# Mutating a minibinder against a polymerase nucleotidyl transferase domain

The target was a polymerase nucleotidyl transferase domain-containing protein from unclassified Elusimicrobiota.

Target sequence: MIDQEIVNRTIPILKSYGVARASIFGSFVRGEQTPKSDIDLLIQPPLGMTLFGLGGLCSDLEDALHRPVDLVQYDFIKPSLRKTIMNEKIDIL

Starting binder sequence: SVRGFLRLLRKYGKPVLYALEEYLKEVEKDADPDDKEAIEKIRELIEELKTALEKGEPPDEEKVAELREELDKLPPTEYDAPRFLYLQ

Co-folded model of the target and the binder:
């Protein structure tokens, strides 16, 4: 169960940074979210994205969604969490 | 952006700076003398930022802006944003 408003606000920002692949995971996909829950996103950063770019993306997402956003990269998910996250994720981009 | 980088520093702390150090090691392998000068300045700025974080002080925005300027002098290679995401 995903709040469509969150998805609709997230996609344009991701595209503006050149991100072409993204998924939501965590409490929002399990239906366990509260009004204060973080939004957990998997992204594939485009080639050439710097830490300054990543910081800007994170900042813009948090401002638009009015809550903390955690960004995780598909290829670098902690091994102990990988199966769980990949099984529950919902692709949005 | 400088403000975005400051947000990463406040949110994650020193691992942001460790990612930059790993990037510098890769760039240094093929560095010419001008690149090496920029790399040394960047290392100095990284140490200043680490010291501020260890003291619990807010990172200096002017130092982060200088850090960005020095990084822009290096060859057109990218910082390793994917490596940072793994290190957290």
């Amino acid at each position: 169960m995903i709040d469509q408003e969150i998805v609709n606000r997230t996609i344009p920002i991701l595209k503006s940074y050149g991100v072409a692949r993204a998924s939501i995971f965590g409490s929002f996909v399990r239906g366990e979210q509260t009004p204060k829950s973080d939004i957990d996103l998997l992204i594939q950063p485009p080639l050439g994205m710097t830490l300054f770019g990543l910081g800007g993306l994170c900042s813009d997402l948090e401002d638009a969604l009015h809550r903390p956003v955690d960004l995780v990269q598909y290829d670098f998910i902690k091994p102990s969490l990988r199966k769980t996250i990949m099984n529950e994720k919902i692709d949005i981009l | 952006s400088v403000r975005g980088f400051l947000r990463l520093l406040r949110k994650y702390g020193k691992p942001v700076l460790y990612a930059l150090e790993e990037y510098l090691k890769e760039v240094e392998k093929d560095a010419d003398p001008d690149d090496k000068e920029a790399i040394e300045k960047i290392r100095e700025l990284i140490e200043e930022l680490k010291t501020a974080l260890e003291k619990g002080e807010p990172p200096d925005e002017e130092k982060v802006a200088e850090l960005r300027e020095e990084l822009d002098k290096l060859p057109p290679t990218e910082y390793d944003a994917p490596r940072f995401l793994y290190l957290q």

Every reported effect rests on a model's assessment of a predicted interface, so structures and outcomes alike were computed, not measured.

## 1. Arg68Lys, Leu71His and Tyr86Pro

Together, Arg68Lys, Leu71His and Tyr86Pro were predicted to stabilize binding. In the binder's fourth helix, Lys68 and His71 stayed against target Phe52, and the polar histidine also reached Thr50. Loop residue Pro86 lost tyrosine's contact with target Phe76, and binder Val64, Phe84 and Leu85 each lost a contact. No single mutation could be credited, and all three entered the running best.

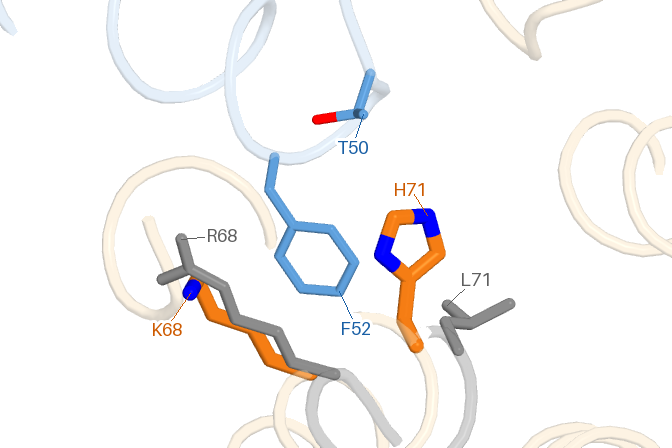
Leu71His and Arg68Lys are shown beside target Thr50 and Phe52, with old side chains gray, new ones orange and target residues blue. Here and below, any dashes link polar atoms that lie close in one sampled model; the description keeps to bonds found in a majority of the models.

## 2. Glu78Asp, Phe84Tyr and Leu85Phe

By the model's reckoning, the Glu78Asp, Phe84Tyr and Leu85Phe variant bound about as well as the running best. In the binder's C-terminal loop, neither Asp78 nor Tyr84 held a steady contact. The larger Phe85 added target Leu54 to its contact with Leu51, while binder Ala81 left Leu51. The mutations were not kept.

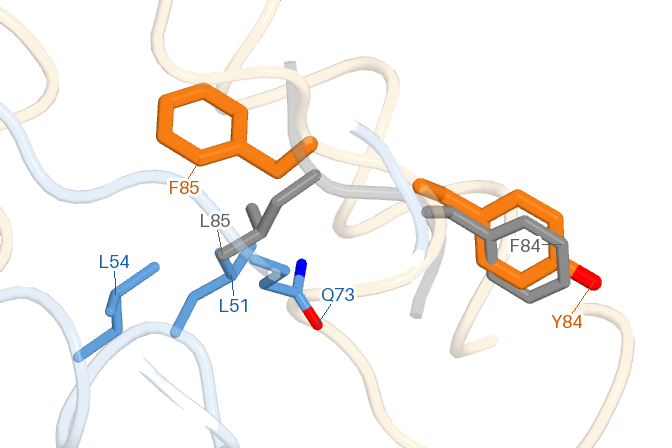
Leu85Phe and Phe84Tyr are shown with target Leu51, Leu54 and Gln73.

## 3. Pro82Ala

With Pro82Ala, predicted binding held roughly steady. This loop residue traded target Met49 and Thr50 for Leu54 but retained its backbone hydrogen bond to Gln73. The proline ring therefore seemed dispensable, although alanine was not adopted.

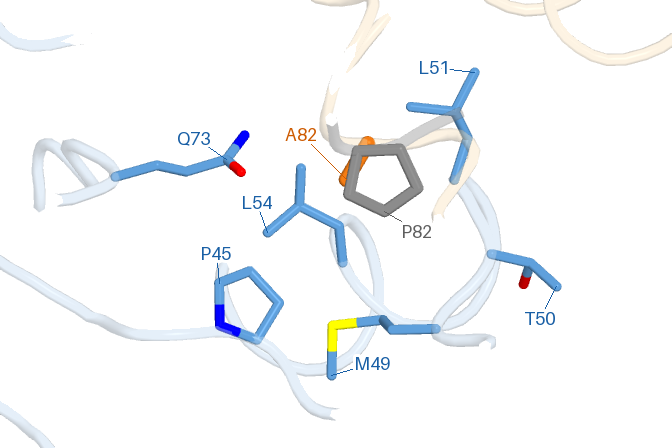
Pro82Ala is shown with target Met49, Thr50, Leu54 and Gln73.

## 4. Lys68Ile and Pro82Leu

Lys68Ile with Pro82Leu was computed to destabilize binding. Ile68 still met target Phe52, and Leu82 spread across Pro45, Met49, Leu51, Leu54 and Gln73. However, binder Ser1 lost its backbone hydrogen bond to target Phe52, and binder Phe5 left Leu51. Added bulk may have displaced the binder's N-terminus, but either mutation could have been responsible. Both were dropped.

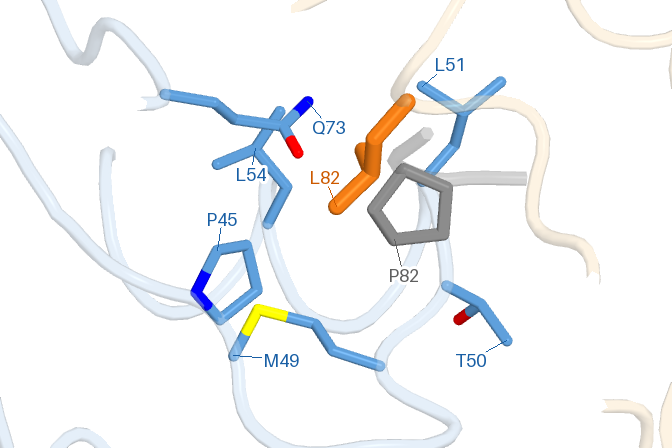
Pro82Leu is shown among target Pro45, Met49, Leu51, Leu54 and Gln73.

## 5. Arg7Met and Leu8Glu

The model rated the Arg7Met and Leu8Glu variant a far weaker binder than the running best. In the first helix, Arg7 had formed salt bridges with target Glu62 and Asp63 and a hydrogen bond to Ser59; uncharged methionine merely rested against Cys58 and Ser59. Glu8 hydrogen-bonded to the backbone of target Gly55 but gave up leucine's hydrophobic contact with Leu51. Binder Lys11 also lost its salt bridge to target Asp70. Both mutations plausibly contributed, and neither was kept.

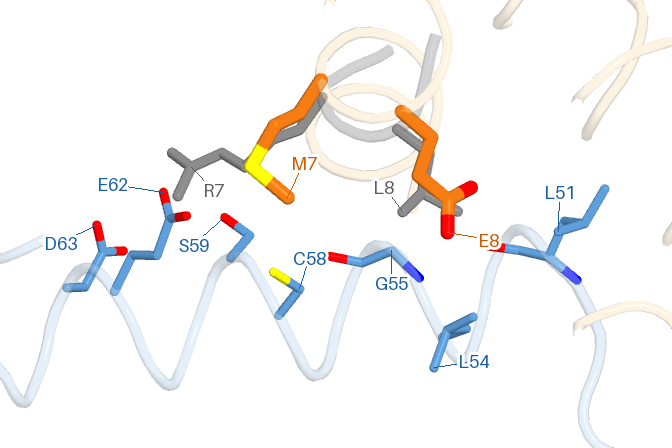
Arg7Met and Leu8Glu are shown with target Leu51, Gly55, Ser59, Glu62 and Asp63.

## 6. Leu8Ser

With Leu8Ser alone, predicted binding weakened sharply. Leucine had covered target Leu51 and Gly55, whereas serine only grazed Gly55. Glycine has no side chain and leaves a hollow on a helix, which the small, polar serine probably could not fill. Leu8 stayed.

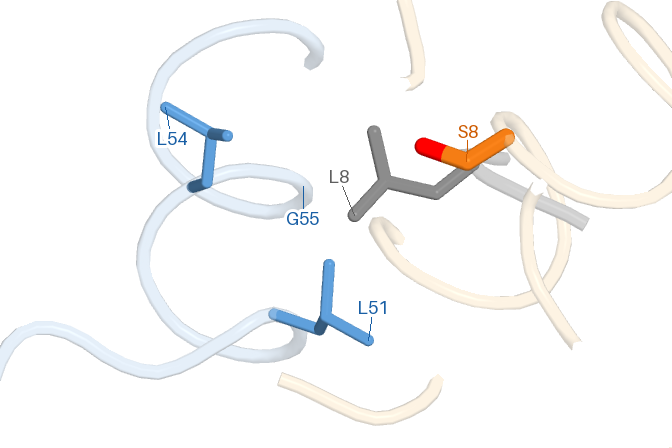
Leu8Ser is shown with target Leu51, Leu54 and Gly55.

## 7. Phe5Ile, Leu8Gln and Lys68Leu

The combination of Phe5Ile, Leu8Gln and Lys68Leu was predicted to be strongly destabilizing. The model could not place this binder reliably, so its contacts were unknown. All three original residues had touched target Leu51 or Phe52. A polar residue at position 8 was again a suspect, though not an isolated one, and the variant was discarded.

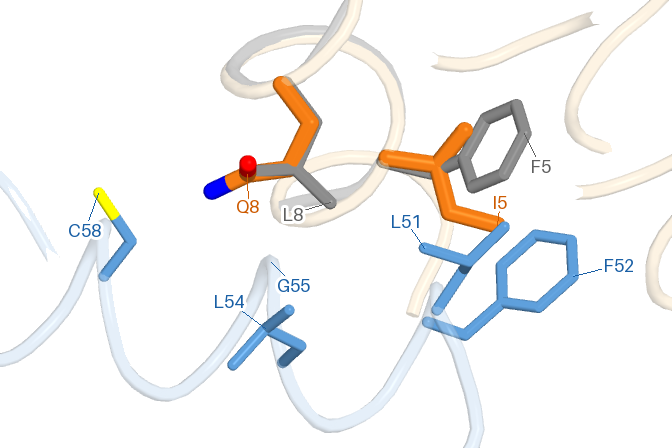
Phe5Ile and Leu8Gln, laid onto the earlier design's pose, are shown with target Leu51, Phe52 and Gly55.

## 8. Thr77Ile and Leu85Met

By the model's estimate, the Thr77Ile and Leu85Met variant about matched the running best. Loop position 77 skimmed target Gly48 with either side chain. Met85 and binder Ala81 lost target Leu51, but binder Val16 and Pro82 picked it up, and Phe84 reached Leu54, perhaps compensating. The running best was unchanged.

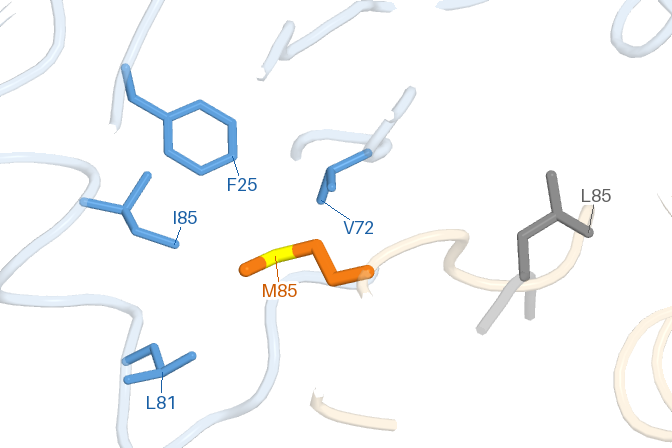
Leu85Met, with the old binder laid onto the new pose, is shown with target Phe25, Val72, Leu81 and Ile85.

## 9. Leu8Asn and Leu67Phe

With Leu8Asn and Leu67Phe, expected binding fell steeply, and no dependable placement emerged. Leu67, in the fourth helix, had lain against target Phe52, where a larger ring might have caused crowding. Yet the serine result suggested that losing Leu8 could suffice. Neither mutation was retained.

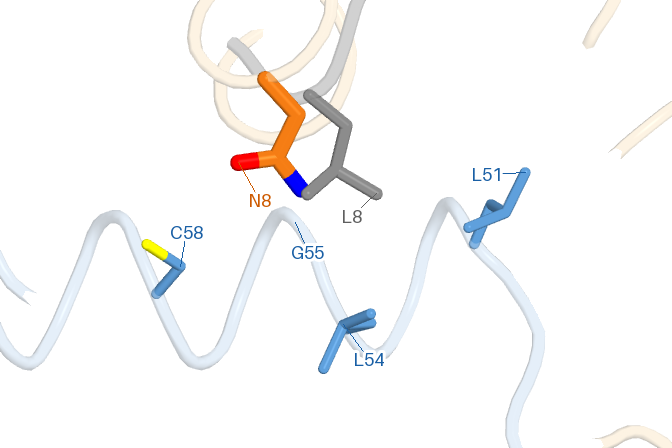
Leu8Asn is shown with target Leu51, Leu54, Gly55 and Cys58.

## 10. Lys68Leu and Pro82Ala

Pairing Lys68Leu with Pro82Ala was computed to destabilize binding. Leu68 still touched target Phe52, while Ala82 kept only its backbone hydrogen bond to Gln73. Because Pro82Ala alone had been neutral, suspicion fell on Lys68Leu, although its contacts did not explain the loss. The pair was dropped.

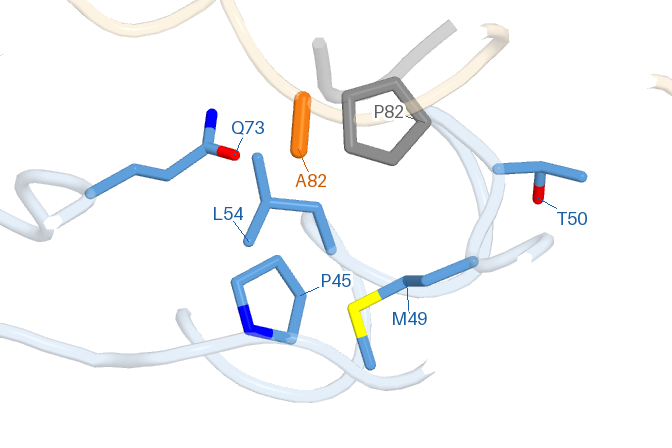
Pro82Ala is shown with target Pro45, Met49, Thr50, Leu54 and Gln73.

## 11. Ala81Glu and Gln88Met

The model judged the Ala81Glu and Gln88Met variant a stronger binder than the running best. Ala81 had simply touched target Leu51. Glu81 lay against Thr50 and Leu51, hydrogen-bonded to the Leu51 backbone and paired its own backbone with that of Met49. A carboxylate suits the free backbone amides at the start of a helix, where Leu51 sat.

Nearby, binder Tyr79 gained a backbone hydrogen bond to target Gly48, and Asp80 met Pro45. At the C-terminus, Met88 exchanged a glancing contact with target Lys78 for nonpolar Val72 and Ile85. Both mutations were carried forward, their separate contributions unresolved.

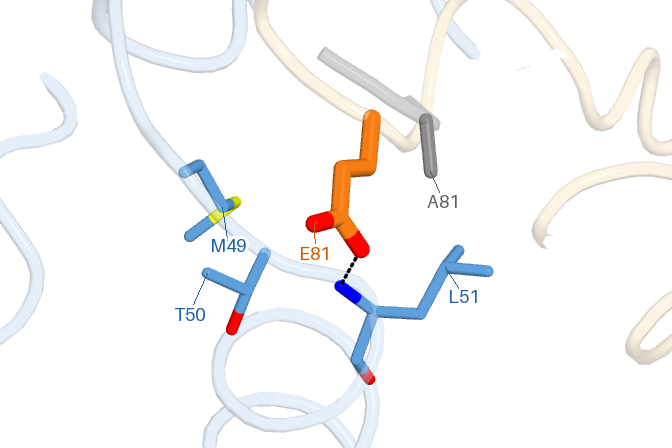
Ala81Glu is shown with target Met49, Thr50 and Leu51.

## 12. Tyr79Glu

With Tyr79Glu, modelled binding was little changed. Glu79 only brushed target Gly48 and Met49, without the backbone hydrogen bond, and binder Asp80 left target Pro45. These loop contacts apparently mattered little by themselves. Tyr79 remained.

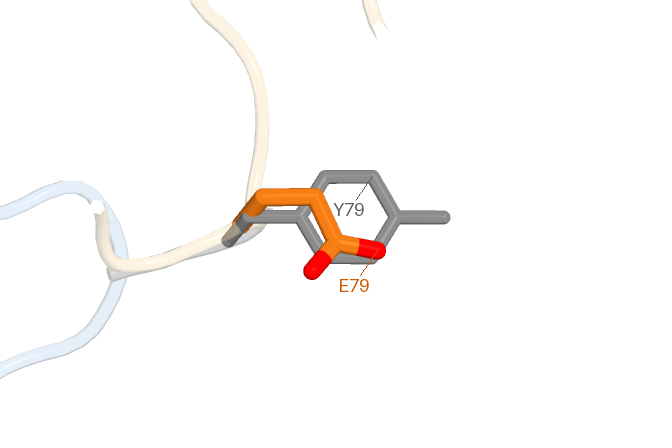
Tyr79Glu is shown with no target residue close enough to be drawn.

## 13. Leu8Val and Met88Trp

Leu8Val with Met88Trp was predicted to destabilize binding. The shorter Val8 retained target Gly55 but no longer reached Leu54. Bulky Trp88 moved from target Val72 and Ile85 to Lys78 and Leu81. Valine may have underfilled its site, but the two effects could not be separated. Neither mutation was kept.

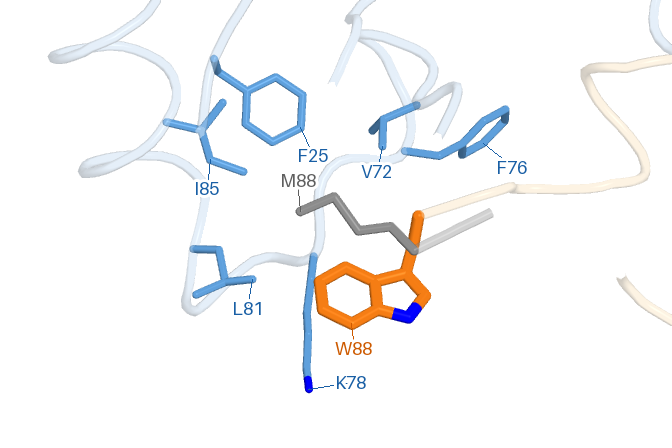
Met88Trp is shown with target Val72, Lys78, Leu81 and Ile85.

## 14. Arg83Trp

In the model, the Arg83Trp variant bound far more weakly than the running best. Arg83 had leaned on target Phe76, whereas tryptophan found no lasting partner. Binder Glu81 lost its backbone bond to target Met49, Asp80 left Pro45, and Leu8 left Leu54. These scattered losses suggested a rearranged binder loop, and the mutation was discarded.

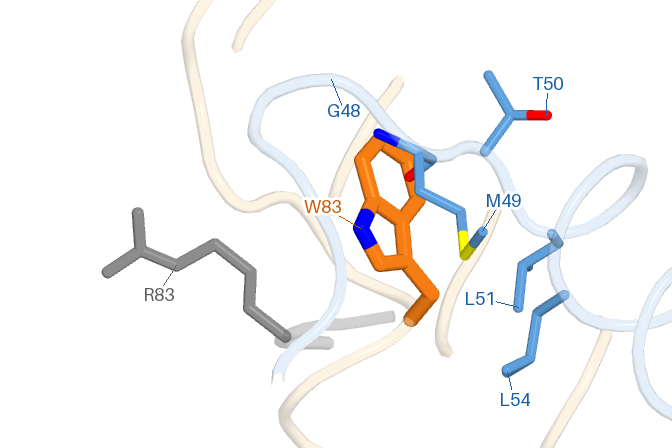
Arg83Trp, with the old binder laid onto the new pose, is shown with target Gly48, Met49, Thr50, Leu51 and Leu54.

## 15. Ser1Val

With Ser1Val, predicted binding weakened. The N-terminal backbone hydrogen bond to target Phe52 gave way to a faint contact, although binder Leu20 gained Leu51. The branched valine may have hindered the close approach this bond required. Ser1 stayed.

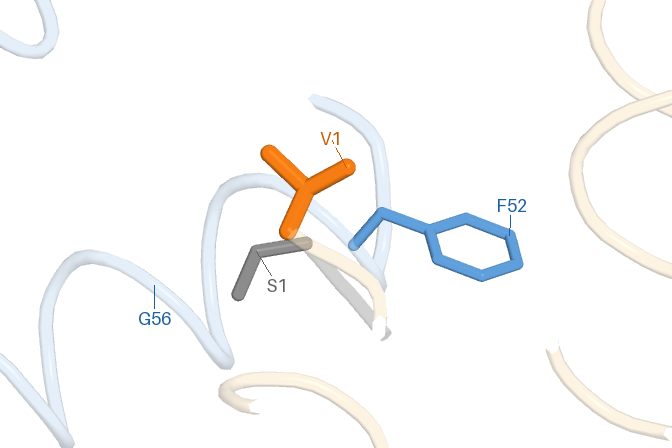
Ser1Val is shown with target Phe52 and Gly56.

## 16. Arg83Glu

The charge reversal Arg83Glu was computed to destabilize binding. Glu83 still touched target Phe76, but binder Tyr79 lost its bond to Gly48, and Asp80 and Pro82 left Pro45. Since Tyr79Glu had shed similar contacts harmlessly, these losses were an incomplete explanation. Arginine, which was retained, may have helped shape the loop.

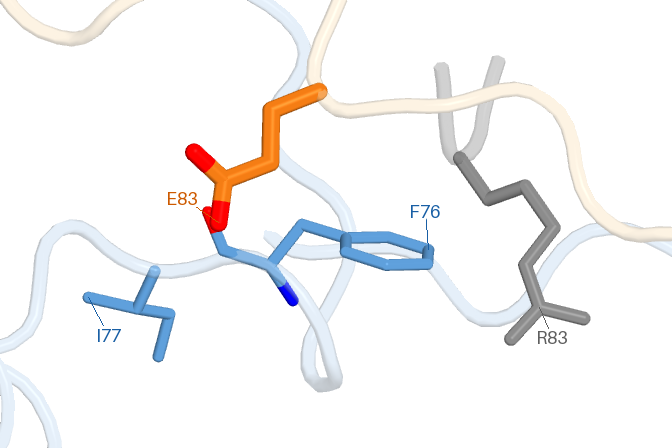
Arg83Glu, with the old binder laid onto the new pose, is shown with target Phe76 and Ile77.

## 17. Met88Gln

By the model's reckoning, the Met88Gln variant bound more strongly than the running best. The restored glutamine left target Val72 and Ile85, settled against Phe76 and Lys78, and hydrogen-bonded to the Phe76 backbone, as methionine's side chain could not. Binder Leu87 gained a contact with target Leu71 and a backbone pairing with Gln73. These gains apparently outweighed the lost contacts of binder Lys11 with Asp70 and Arg83 with Phe76.

The reversion was kept. It also isolated Ala81Glu as the source of the predicted gain in variant 11.

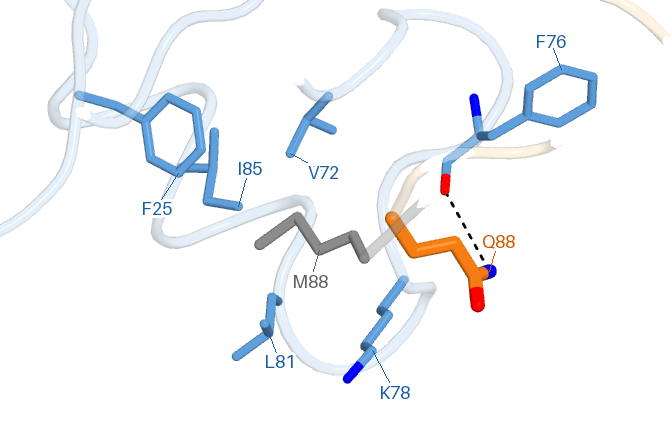
Met88Gln is shown with target Val72, Phe76, Lys78 and Ile85.

## What the target wants from a binder

The best design overall was variant 17, carrying Arg68Lys, Leu71His, Ala81Glu and Tyr86Pro. Its interface was modelled with confidence, and its predicted binding was far better than that of the starting design.

Final binder sequence: SVRGFLRLLRKYGKPVLYALEEYLKEVEKDADPDDKEAIEKIRELIEELKTALEKGEPPDEEKVAELKEEHDKLPPTEYDEPRFLPLQ

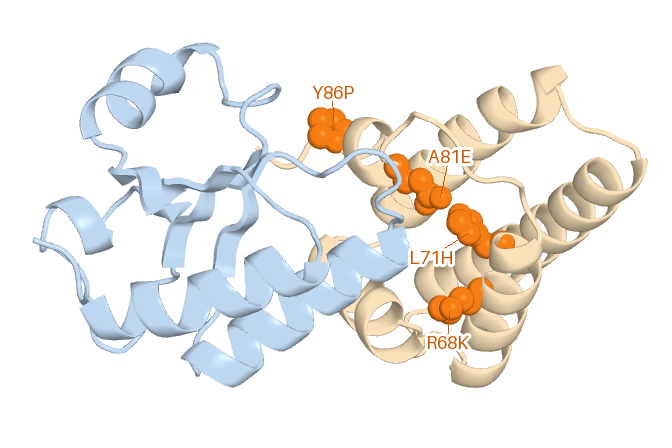
The final complex is shown with the target pale blue, the binder pale orange and side chains differing from the start as orange spheres.

The predictions favored hydrophobic cover for target Leu51, Phe52, Leu54 and Gly55, above all from binder Leu8, alongside Phe5 and Leu67. Lys68 and His71 also flanked target Phe52. Binder Arg7 and Lys11 supplied positive charge opposite the acidic Glu62 and Asp63 patch, although neither was tested alone.

The target's exposed backbone was best served by hydrogen-bonding partners: binder Ser1 at Phe52, Glu81 at Met49 and Leu51, and Gln88 at Phe76. Binder positions 79 and 82 tolerated glutamate and alanine, respectively.

The predictions argued against small or polar residues at binder position 8, valine at position 1, tryptophan or glutamate in place of Arg83, and methionine at position 88. Less directly, they also disfavored leucine or isoleucine at position 68.